The target was a PF08786 domain protein from Actinomyces: MRDTINVQLAPGWQTITPDDLPPGMLDAAGDTVRYVAAAVPATPAYAPNLVAVRTTLDPDENPEETLFNSARLMADSIPGMRMIDEFPAAGSPEGRHLRSGIYILDDQALTVFQVAWVDQADDGIHLWTVTFTCTTREFGTVSEQFLAMSDTLEVAA

The starting design was an 84-residue minibinder: EILTEDDFDNYKLIRIGDRVPLQPVVDDEDVESEEELEKYPPFIGRPIEKKGGKVIYKGFVYDPEKNTIDEYLVELDEEDEEDN

Structure prediction before any mutation:
């Protein structure tokens, strides 16, 4: 229970089921990926996408420190990633943390926008990270969709 | 080194939460081909300082020839008051 995400997807976006993912995509992420959506591309460039990951904290881990440190973990997880900004979401009751970064994949720059928060559930304390990615060139137009979708994120059963 | 508006055309401010990053945006009218897009390297940044009618940004520019992300400080006029 409390192991996926509800989100109001922007126009042109659709939920991607595990059967529709490229082979091997979930192998790298393991079983921590709980939701995936992408813009339905009309053209072959890099499709803007959303990936929600849930990890369970050990009982001795401090939730606030874990959330704060998770921004550095984002930057460390991808070789060459540069952190652009990080800040708390205004008015968030969960104290959601926002961050953005840029990195190179396949000779193109990609920009990520990530929302993270801690969720207390009956079976433990979980860190949620939702990463929106698009090309850096498109970020100026796609980021409005990322922000709108991020405002609708809810943990669901 | 510090880059200025002369180094970039067609800037657009993009808000991420309560922050306003700077990103150059190319209007559809100005771009007719993939080769023309290469004139406008991908850039994104955030404002870090306002002083004297200017804003300093910490910027990240993708260099397609080197396949690298380079950091720059970018100084732009906050408002157009060039008739001082």
């Amino acid at each position: 229970m409390r192991d996926t995400i509800n989100v109001q997807l922007a126009p042109g976006w659709q939920t991607i089921t595990p059967d529709d993912l490229p082979p091997g995509m979930l192998d790298a992420a393991g079983d921590t990926v709980r939701y995936v959506a992408a813009a339905v591309p009309a053209t072959p460039a890099y499709a803007p996408n959303l990936v929600a990951v849930r990890t369970t904290l050990d009982p001795d881990e401090n939730p606030e420190e874990t959330l704060f440190n998770s921004a550095r973990l984002m930057a460390d997880s991808i070789p060459g990633m540069r952190m652009i900004d990080e800040f708390p979401a205004a008015g968030s009751p969960e104290g959601r943390h926002l961050r953005s970064g840029i990195y190179i994949l396949d000779d193109q720059a990609l920009t990520v926008f990530q929302v993270a928060w801690v969720d207390q559930a009956d079976d433990g304390i979980h860190l949620w990270t939702v990463t929106f990615t698009c090309t850096t060139r498109e970020f100026g137009t796609v980021s409005e969709q990322f922000l709108a979708m991020s405002d609708t994120l809810e943990v669901a059963a | 080194e510090i880059l200025t508006e002369d180094d970039f055309d067609n800037y657009k401010l993009i808000r991420i939460g309560d922050r306003v990053p700077l990103q150059p945006v190319v209007d559809d009218e100005d771009v007719e081909s993939e080769e023309e897009l290469e004139k406008y390297p991908p850039f994104i940044g955030r404002p870090i300082e306002k002083k004297g009618g200017k804003v300093i940004y910490k910027g990240f520019v993708y260099d397609p020839e080197k396949n690298t992300i380079d950091e720059y400080l970018v100084e732009l006029d906050e408002e157009d008051e060039e008739d001082n």

The site spanned a set of target strands and a neighbouring helical region. The strands offered hydrophobic Ile84, Phe87, Ile102 and Ile104, alongside charged Arg82, Asp85 and the loop residue Asp107. The helical region presented Thr136, Arg137, Phe139, Gly140, Ser143 and Leu147. The binder met both surfaces mainly through its own strands.

All structures and binding effects described here were computed, not measured. Each round was compared with the baseline, the best design up to that point.

## Round 1: Glu71Ile

Predicted binding was far weaker with Glu71Ile, in the binder's fifth strand. Glu71 had formed a salt bridge with target Arg82, which an uncharged isoleucine could not maintain. That loss was a plausible cause, although the variant had no reliable bound structure to inspect.

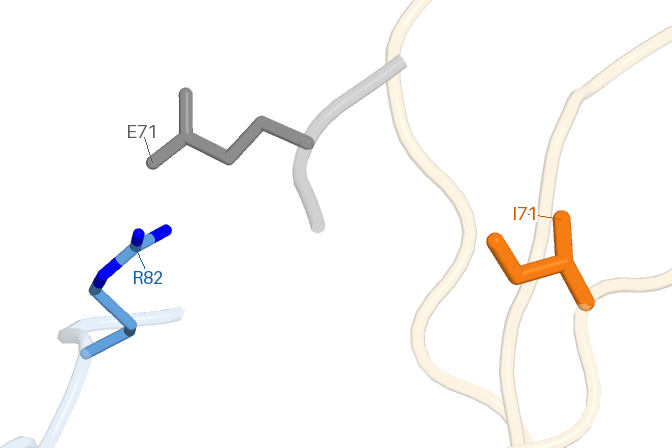
Glu71Ile is overlaid on the earlier pose near target Arg82, with the old side chain gray, the new one orange and target residues blue. These views use one predicted model apiece and draw its polar contacts as dashes; only those that persist from model to model count as bonds in the text.

## Round 2: Asn67Ile

Asn67Ile, on the same strand, brought a large predicted loss. Asn67 had rested against target Ile104 and hydrogen-bonded to target Asp107. The variant could not be placed confidently, perhaps because a nonpolar side chain left that carboxylate without its partner.

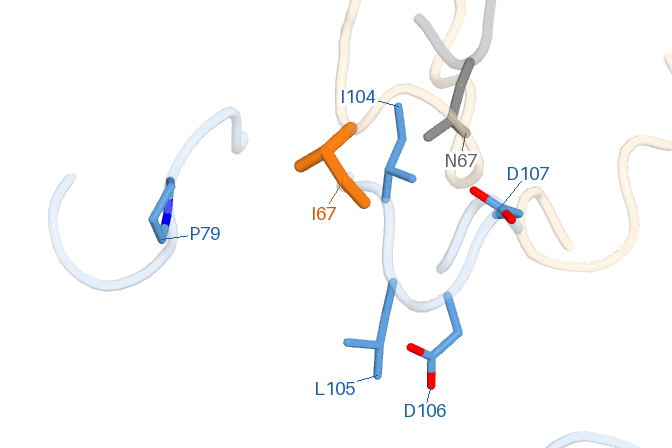
Asn67Ile is overlaid near target Ile104 and Asp107.

## Round 3: Arg46Leu

With Arg46Leu, in the third strand, computed binding stayed about level. Leucine kept contact with target Asp85 but gave up arginine's packing and backbone hydrogen bond at target Ile84. Some packing elsewhere also disappeared, suggesting that these interactions were dispensable.

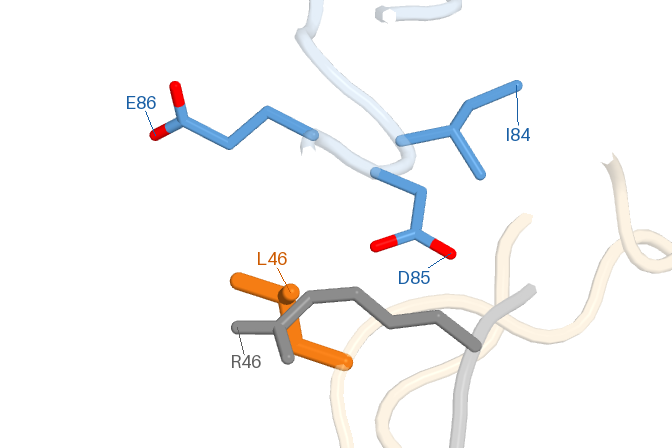
Arg46Leu is shown in the new pose beside target Ile84, Asp85 and Glu86.

## Round 4: Glu71Lys

The Glu71Lys variant was predicted to bind much worse, and no dependable pose emerged. Lysine would put a positive charge where glutamate had paired with target Arg82. Together with round 1, this suggested a preference for an acidic side chain here.

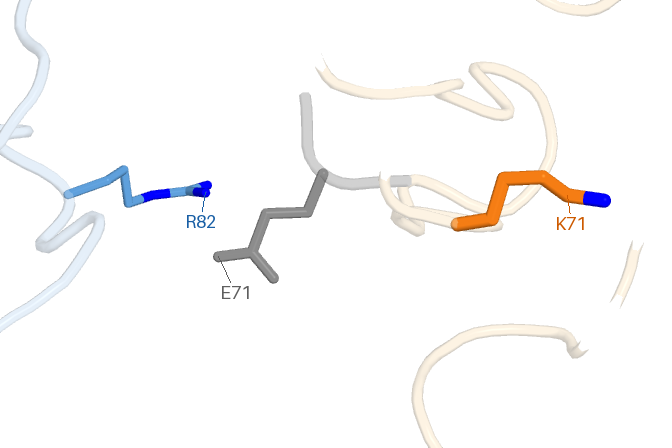
Glu71Lys is overlaid next to target Arg82.

## Round 5: Positions 14, 43, 46 and 69

Combining Ile14Leu, Phe43Leu, Arg46Val and Ile69Ser sent computed binding sharply down. Binder Ile14 had covered target Phe139 and Gly140, and Ile69 had lain along target Ile102, Tyr103 and Ile104. Serine probably removed useful hydrophobic surface, but with simultaneous changes and an uncertain pose, no single cause could be assigned.

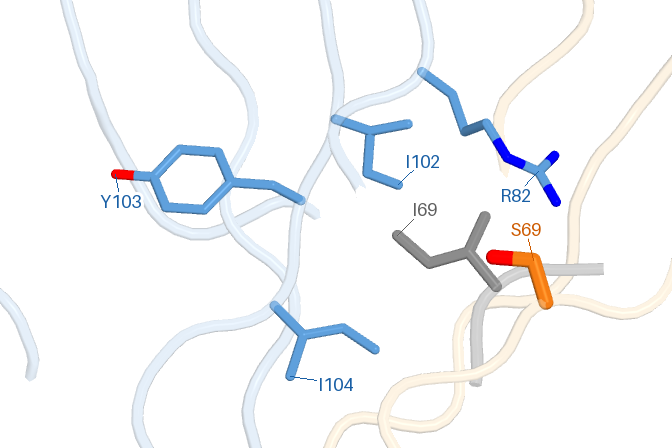
Ile69Ser is overlaid near target Ile102, Tyr103 and Ile104.

## Round 6: Ile69Glu

The modelled interface deteriorated severely with Ile69Glu alone, leaving no convincing bound arrangement. Isoleucine had suited the nonpolar patch around target Ile102 and Ile104. Burying a carboxylate there would probably strip away its water without providing a compensating interaction.

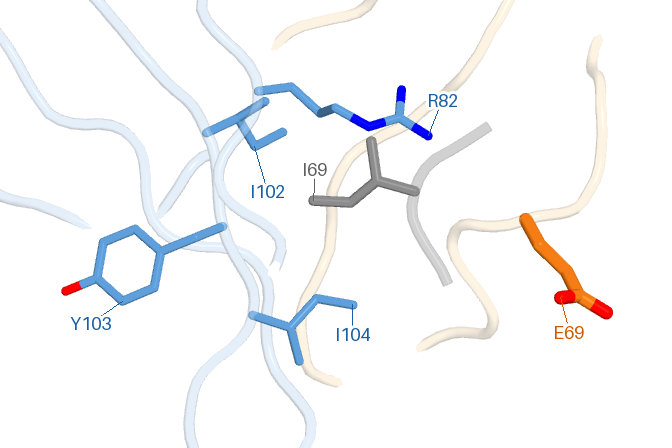
Ile69Glu is overlaid near target Arg82, Ile102 and Ile104.

## Round 7: Arg19Tyr

Arg19Tyr, in the second strand, left predicted binding essentially unchanged. Tyrosine lost the salt bridge to target Asp85, but still lay against target Asp85 and Phe87 and added a hydrogen bond to target Ser100. One polar interaction may have compensated for the other. The baseline kept arginine.

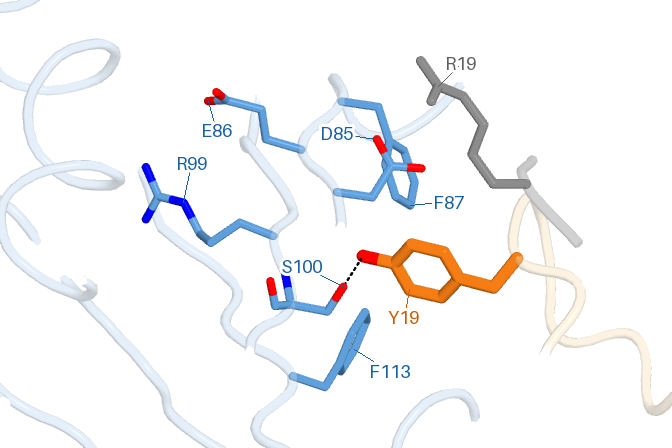
Arg19Tyr appears with target Asp85, Phe87 and Ser100.

## Round 8: Positions 16, 18, 44 and 67

A large predicted loss followed Ile16Gln, Asp18Lys, Ile44Val and Asn67Lys. Binder Ile16 and Ile44 had both touched target Phe139, Asn67 had bonded to target Asp107, and Asp18 had no steady partner. The variant's placement was unresolved, and disruption of either the packing or the hydrogen bond could have contributed.

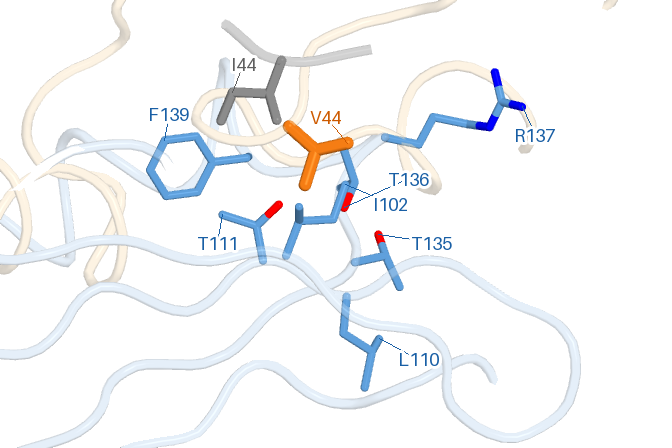
Ile44Val is overlaid near target Ile102, Thr136 and Phe139.

## Round 9: Arg19Pro

Arg19Pro made predicted binding far weaker, with no trustworthy pose. Since tyrosine had been tolerated, losing the salt bridge to target Asp85 seemed an insufficient explanation. Proline lacks a backbone amide hydrogen and has little reach, so it may have disturbed both the strand and its packing against target Phe87.

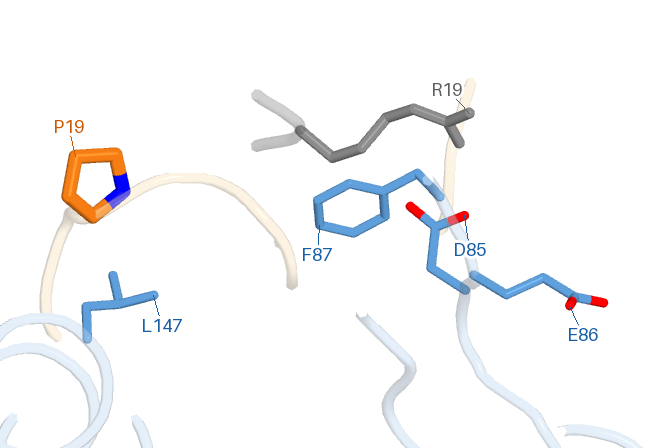
Arg19Pro is overlaid beside target Asp85 and Phe87.

## Round 10: Positions 15, 41, 43 and 71

Computed binding fell steeply with Arg15Pro, Pro41Ala, Phe43Trp and Glu71Ile, and the complex was poorly defined. The first three positions had only grazed the target. Glu71Ile, which removed the pairing with target Arg82, had already caused a large predicted loss alone and may have sufficed here.

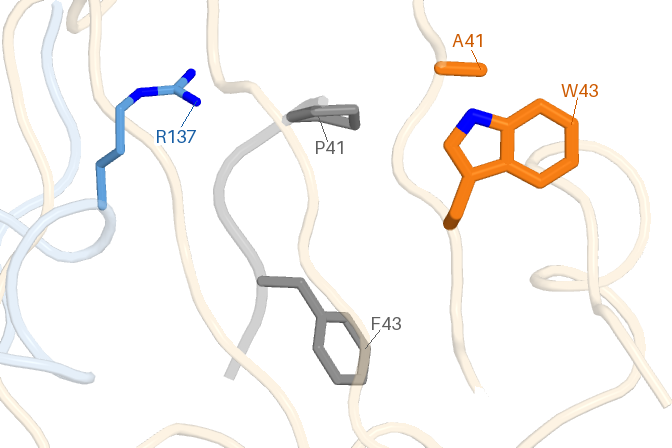
Phe43Trp and Pro41Ala are overlaid near target Arg137.

## Round 11: Pro21Ile

Pro21Ile, in the second strand, was predicted to bind better and became the baseline. Proline had made no lasting contact, whereas isoleucine reached target Phe139 and Gly140. A branched hydrocarbon plausibly suited the aromatic ring and the open surface beside glycine. Nearby contacts shifted too: binder Gln23 gained a hydrogen bond to the backbone of target Arg137, while binder Tyr40 lost its bond to that residue.

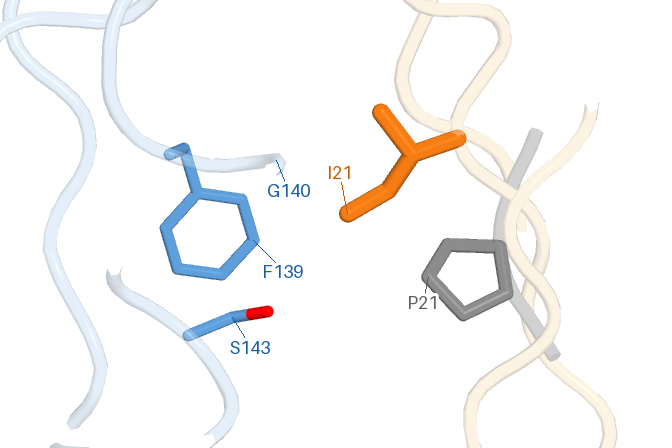
Pro21Ile is shown in the new pose with target Phe139, Gly140 and Ser143.

## Round 12: Positions 16, 21, 42 and 68

Ile16Thr, Ile21Thr, Pro42Leu and Thr68Phe together gave a predicted gain, and all were carried forward. In the first strand, Thr16 retained the contact that Ile16 by then made with target Leu147 and added a hydrogen bond to target Ser143. Thr21, however, only brushed target Phe139 and Gly140. Leu42 met target Thr136 and Arg137 as proline had, and Phe68 remained marginal beside target Ile104. This round alone could not apportion the credit.

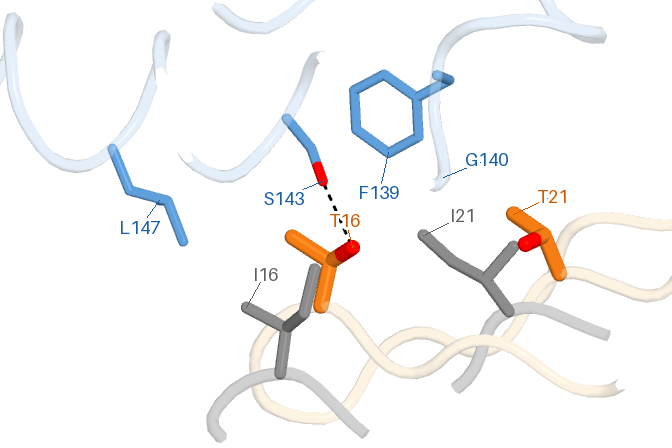
Ile16Thr and Ile21Thr appear with target Phe139, Gly140, Ser143 and Leu147.

## Round 13: Thr21Ile

Computed binding went up with Thr21Ile, which entered the baseline. Isoleucine restored packing against target Phe139, while binder Thr16 shifted its packing from target Ser143 and Leu147 to that same ring. Isoleucine had now outperformed both proline and threonine, implying that the previous round's predicted gain came despite Ile21Thr.

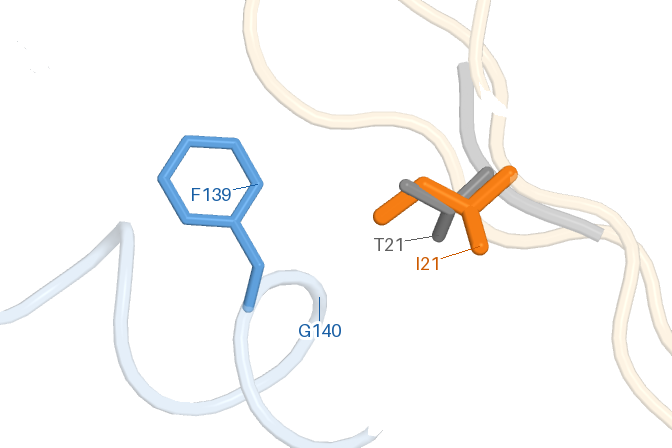
Thr21Ile is shown beside target Phe139 and Gly140.

## Round 14: Positions 40, 42, 60 and 71

With Tyr40Ile, Leu42Tyr, Phe60Val and Glu71Phe, the modelled interface deteriorated greatly and no clear pose remained. Phe60, in the binder's fourth strand, had spanned target Arg82, Met83, Ile84 and Ile102, a surface probably too broad for valine. Binder Tyr40 and Glu71 made only glancing contacts in this baseline, but neither their replacement nor the bulkier Tyr42 could be ruled out.

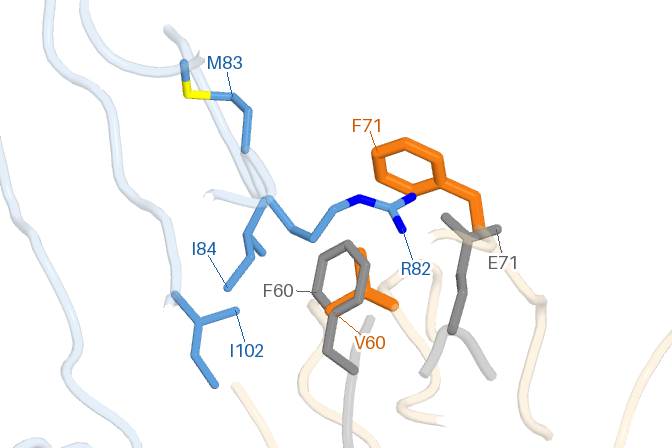
Phe60Val and Glu71Phe appear with target Arg82, Met83, Ile84 and Ile102.

## Round 15: Positions 21, 42, 44 and 60

The variant carrying Ile21Val, Leu42Val, Ile44Phe and Phe60Tyr was predicted to bind far worse. The valines shortened side chains facing the target's helical region, while phenylalanine added bulk where Ile44 had fitted against target Ile84 and Phe139. Tyr60 added a hydroxyl to a packing ring. Poor fit was plausible, but there was no reliable structure to confirm it.

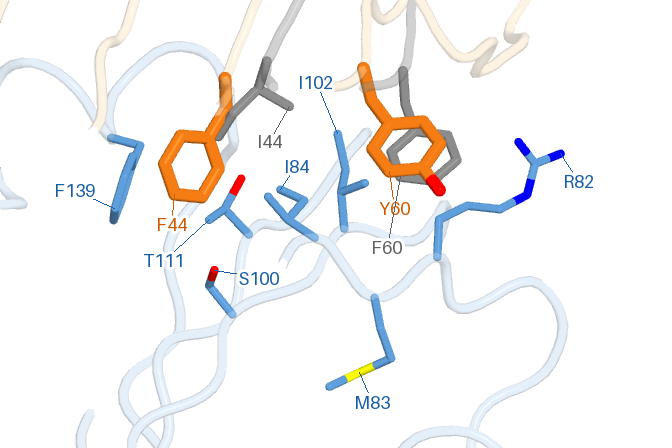
Phe60Tyr and Ile44Phe appear with target Arg82, Ile84, Ile102 and Phe139.

## Round 16: Thr16Ile

Predicted binding was weaker after Thr16Ile, so threonine stayed. Isoleucine touched target Phe139 and Ser143 but could not hydrogen-bond to the serine. This isolated reversal supported the inference that threonine's hydroxyl suited the polar edge of the hydrophobic patch.

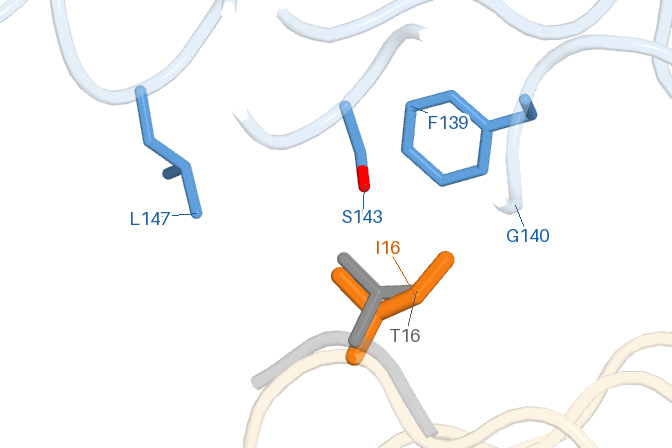
Thr16Ile is shown near target Phe139 and Ser143.

## Round 17: Positions 16, 38, 67 and 69

Thr16His, Glu38Asp, Asn67His and Ile69Leu produced a large predicted loss. His16 lost the hydrogen bond to target Ser143 and the packing on target Phe139. His67 bonded to the backbone of target Asp107 but left target Ile104, and Leu69 no longer reached target Tyr103. These losses apparently outweighed a new salt bridge from Asp38 to target Arg137.

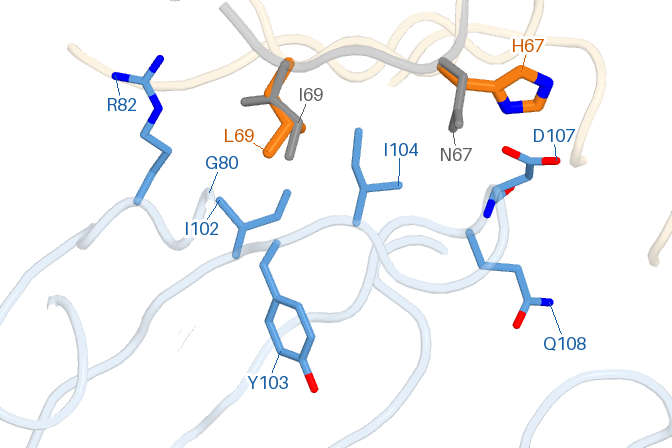
Ile69Leu and Asn67His appear with target Ile102, Tyr103, Ile104 and Asp107.

## Round 18: Positions 37, 38, 42 and 46

Computed binding held roughly steady with Leu37Glu, Glu38Asp, Leu42Ile and Arg46Ala, and the baseline was retained. In the binder's helix, position 37 lost its backbone hydrogen bond to target Arg137, while Asp38 formed a salt bridge with it. Ile42 lost contact with target Thr136, and Ala46 touched target Ile84 and Asp85 without arginine's hydrogen bond. These effects were either small or offsetting.

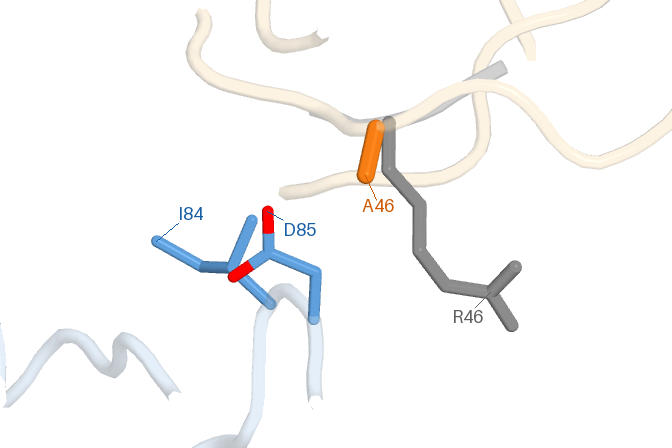
Arg46Ala is shown beside target Ile84 and Asp85.

## The resulting design

The best design overall came from round 13: EILTEDDFDNYKLIRTGDRVILQPVVDDEDVESEEELEKYPLFIGRPIEKKGGKVIYKGFVYDPEKNFIDEYLVELDEEDEEDN

It differed from the start by Ile16Thr, Pro21Ile, Pro42Leu and Thr68Phe, and was predicted to bind far better, with a confidently modelled interface. Single changes supported Thr16 and Ile21, whereas Leu42 and Phe68 were never tested alone.

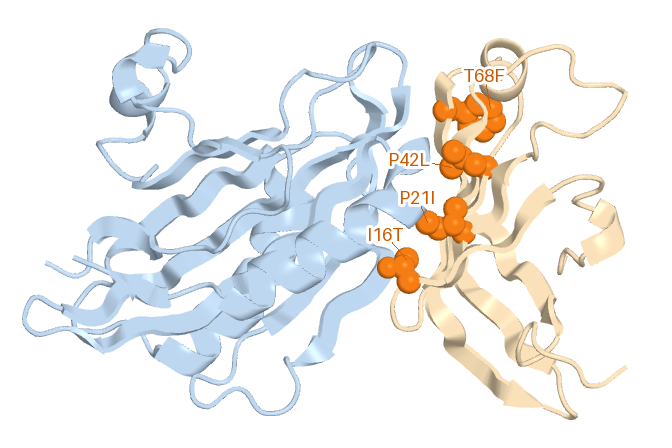
The final complex shows the target in pale blue and the binder in pale orange, with side chains that differ from the start as orange spheres.

The predictions favored close hydrophobic packing bordered by matched polar groups. At the target's helical region, that meant binder Ile21 against target Phe139 and a small hydrogen-bonding Thr16 beside target Ser143. Across the strands and adjoining loop, it meant hydrophobic Ile69 on target Ile102 and Ile104, and the amide of Asn67 paired with target Asp107. The binder's aliphatic Ile14 and Ile44 and aromatic Phe60 also appeared worth keeping, although they were changed only in combinations. Acidic Glu71 near target Arg82 was strongly favored in the starting design, even though that contact later became slight.

Binder position 46 tolerated smaller nonpolar residues, and position 19 accepted tyrosine. The predictions argued against proline at 19, isoleucine at 67, a negative charge at 69, and a hydrophobic or positive replacement at 71.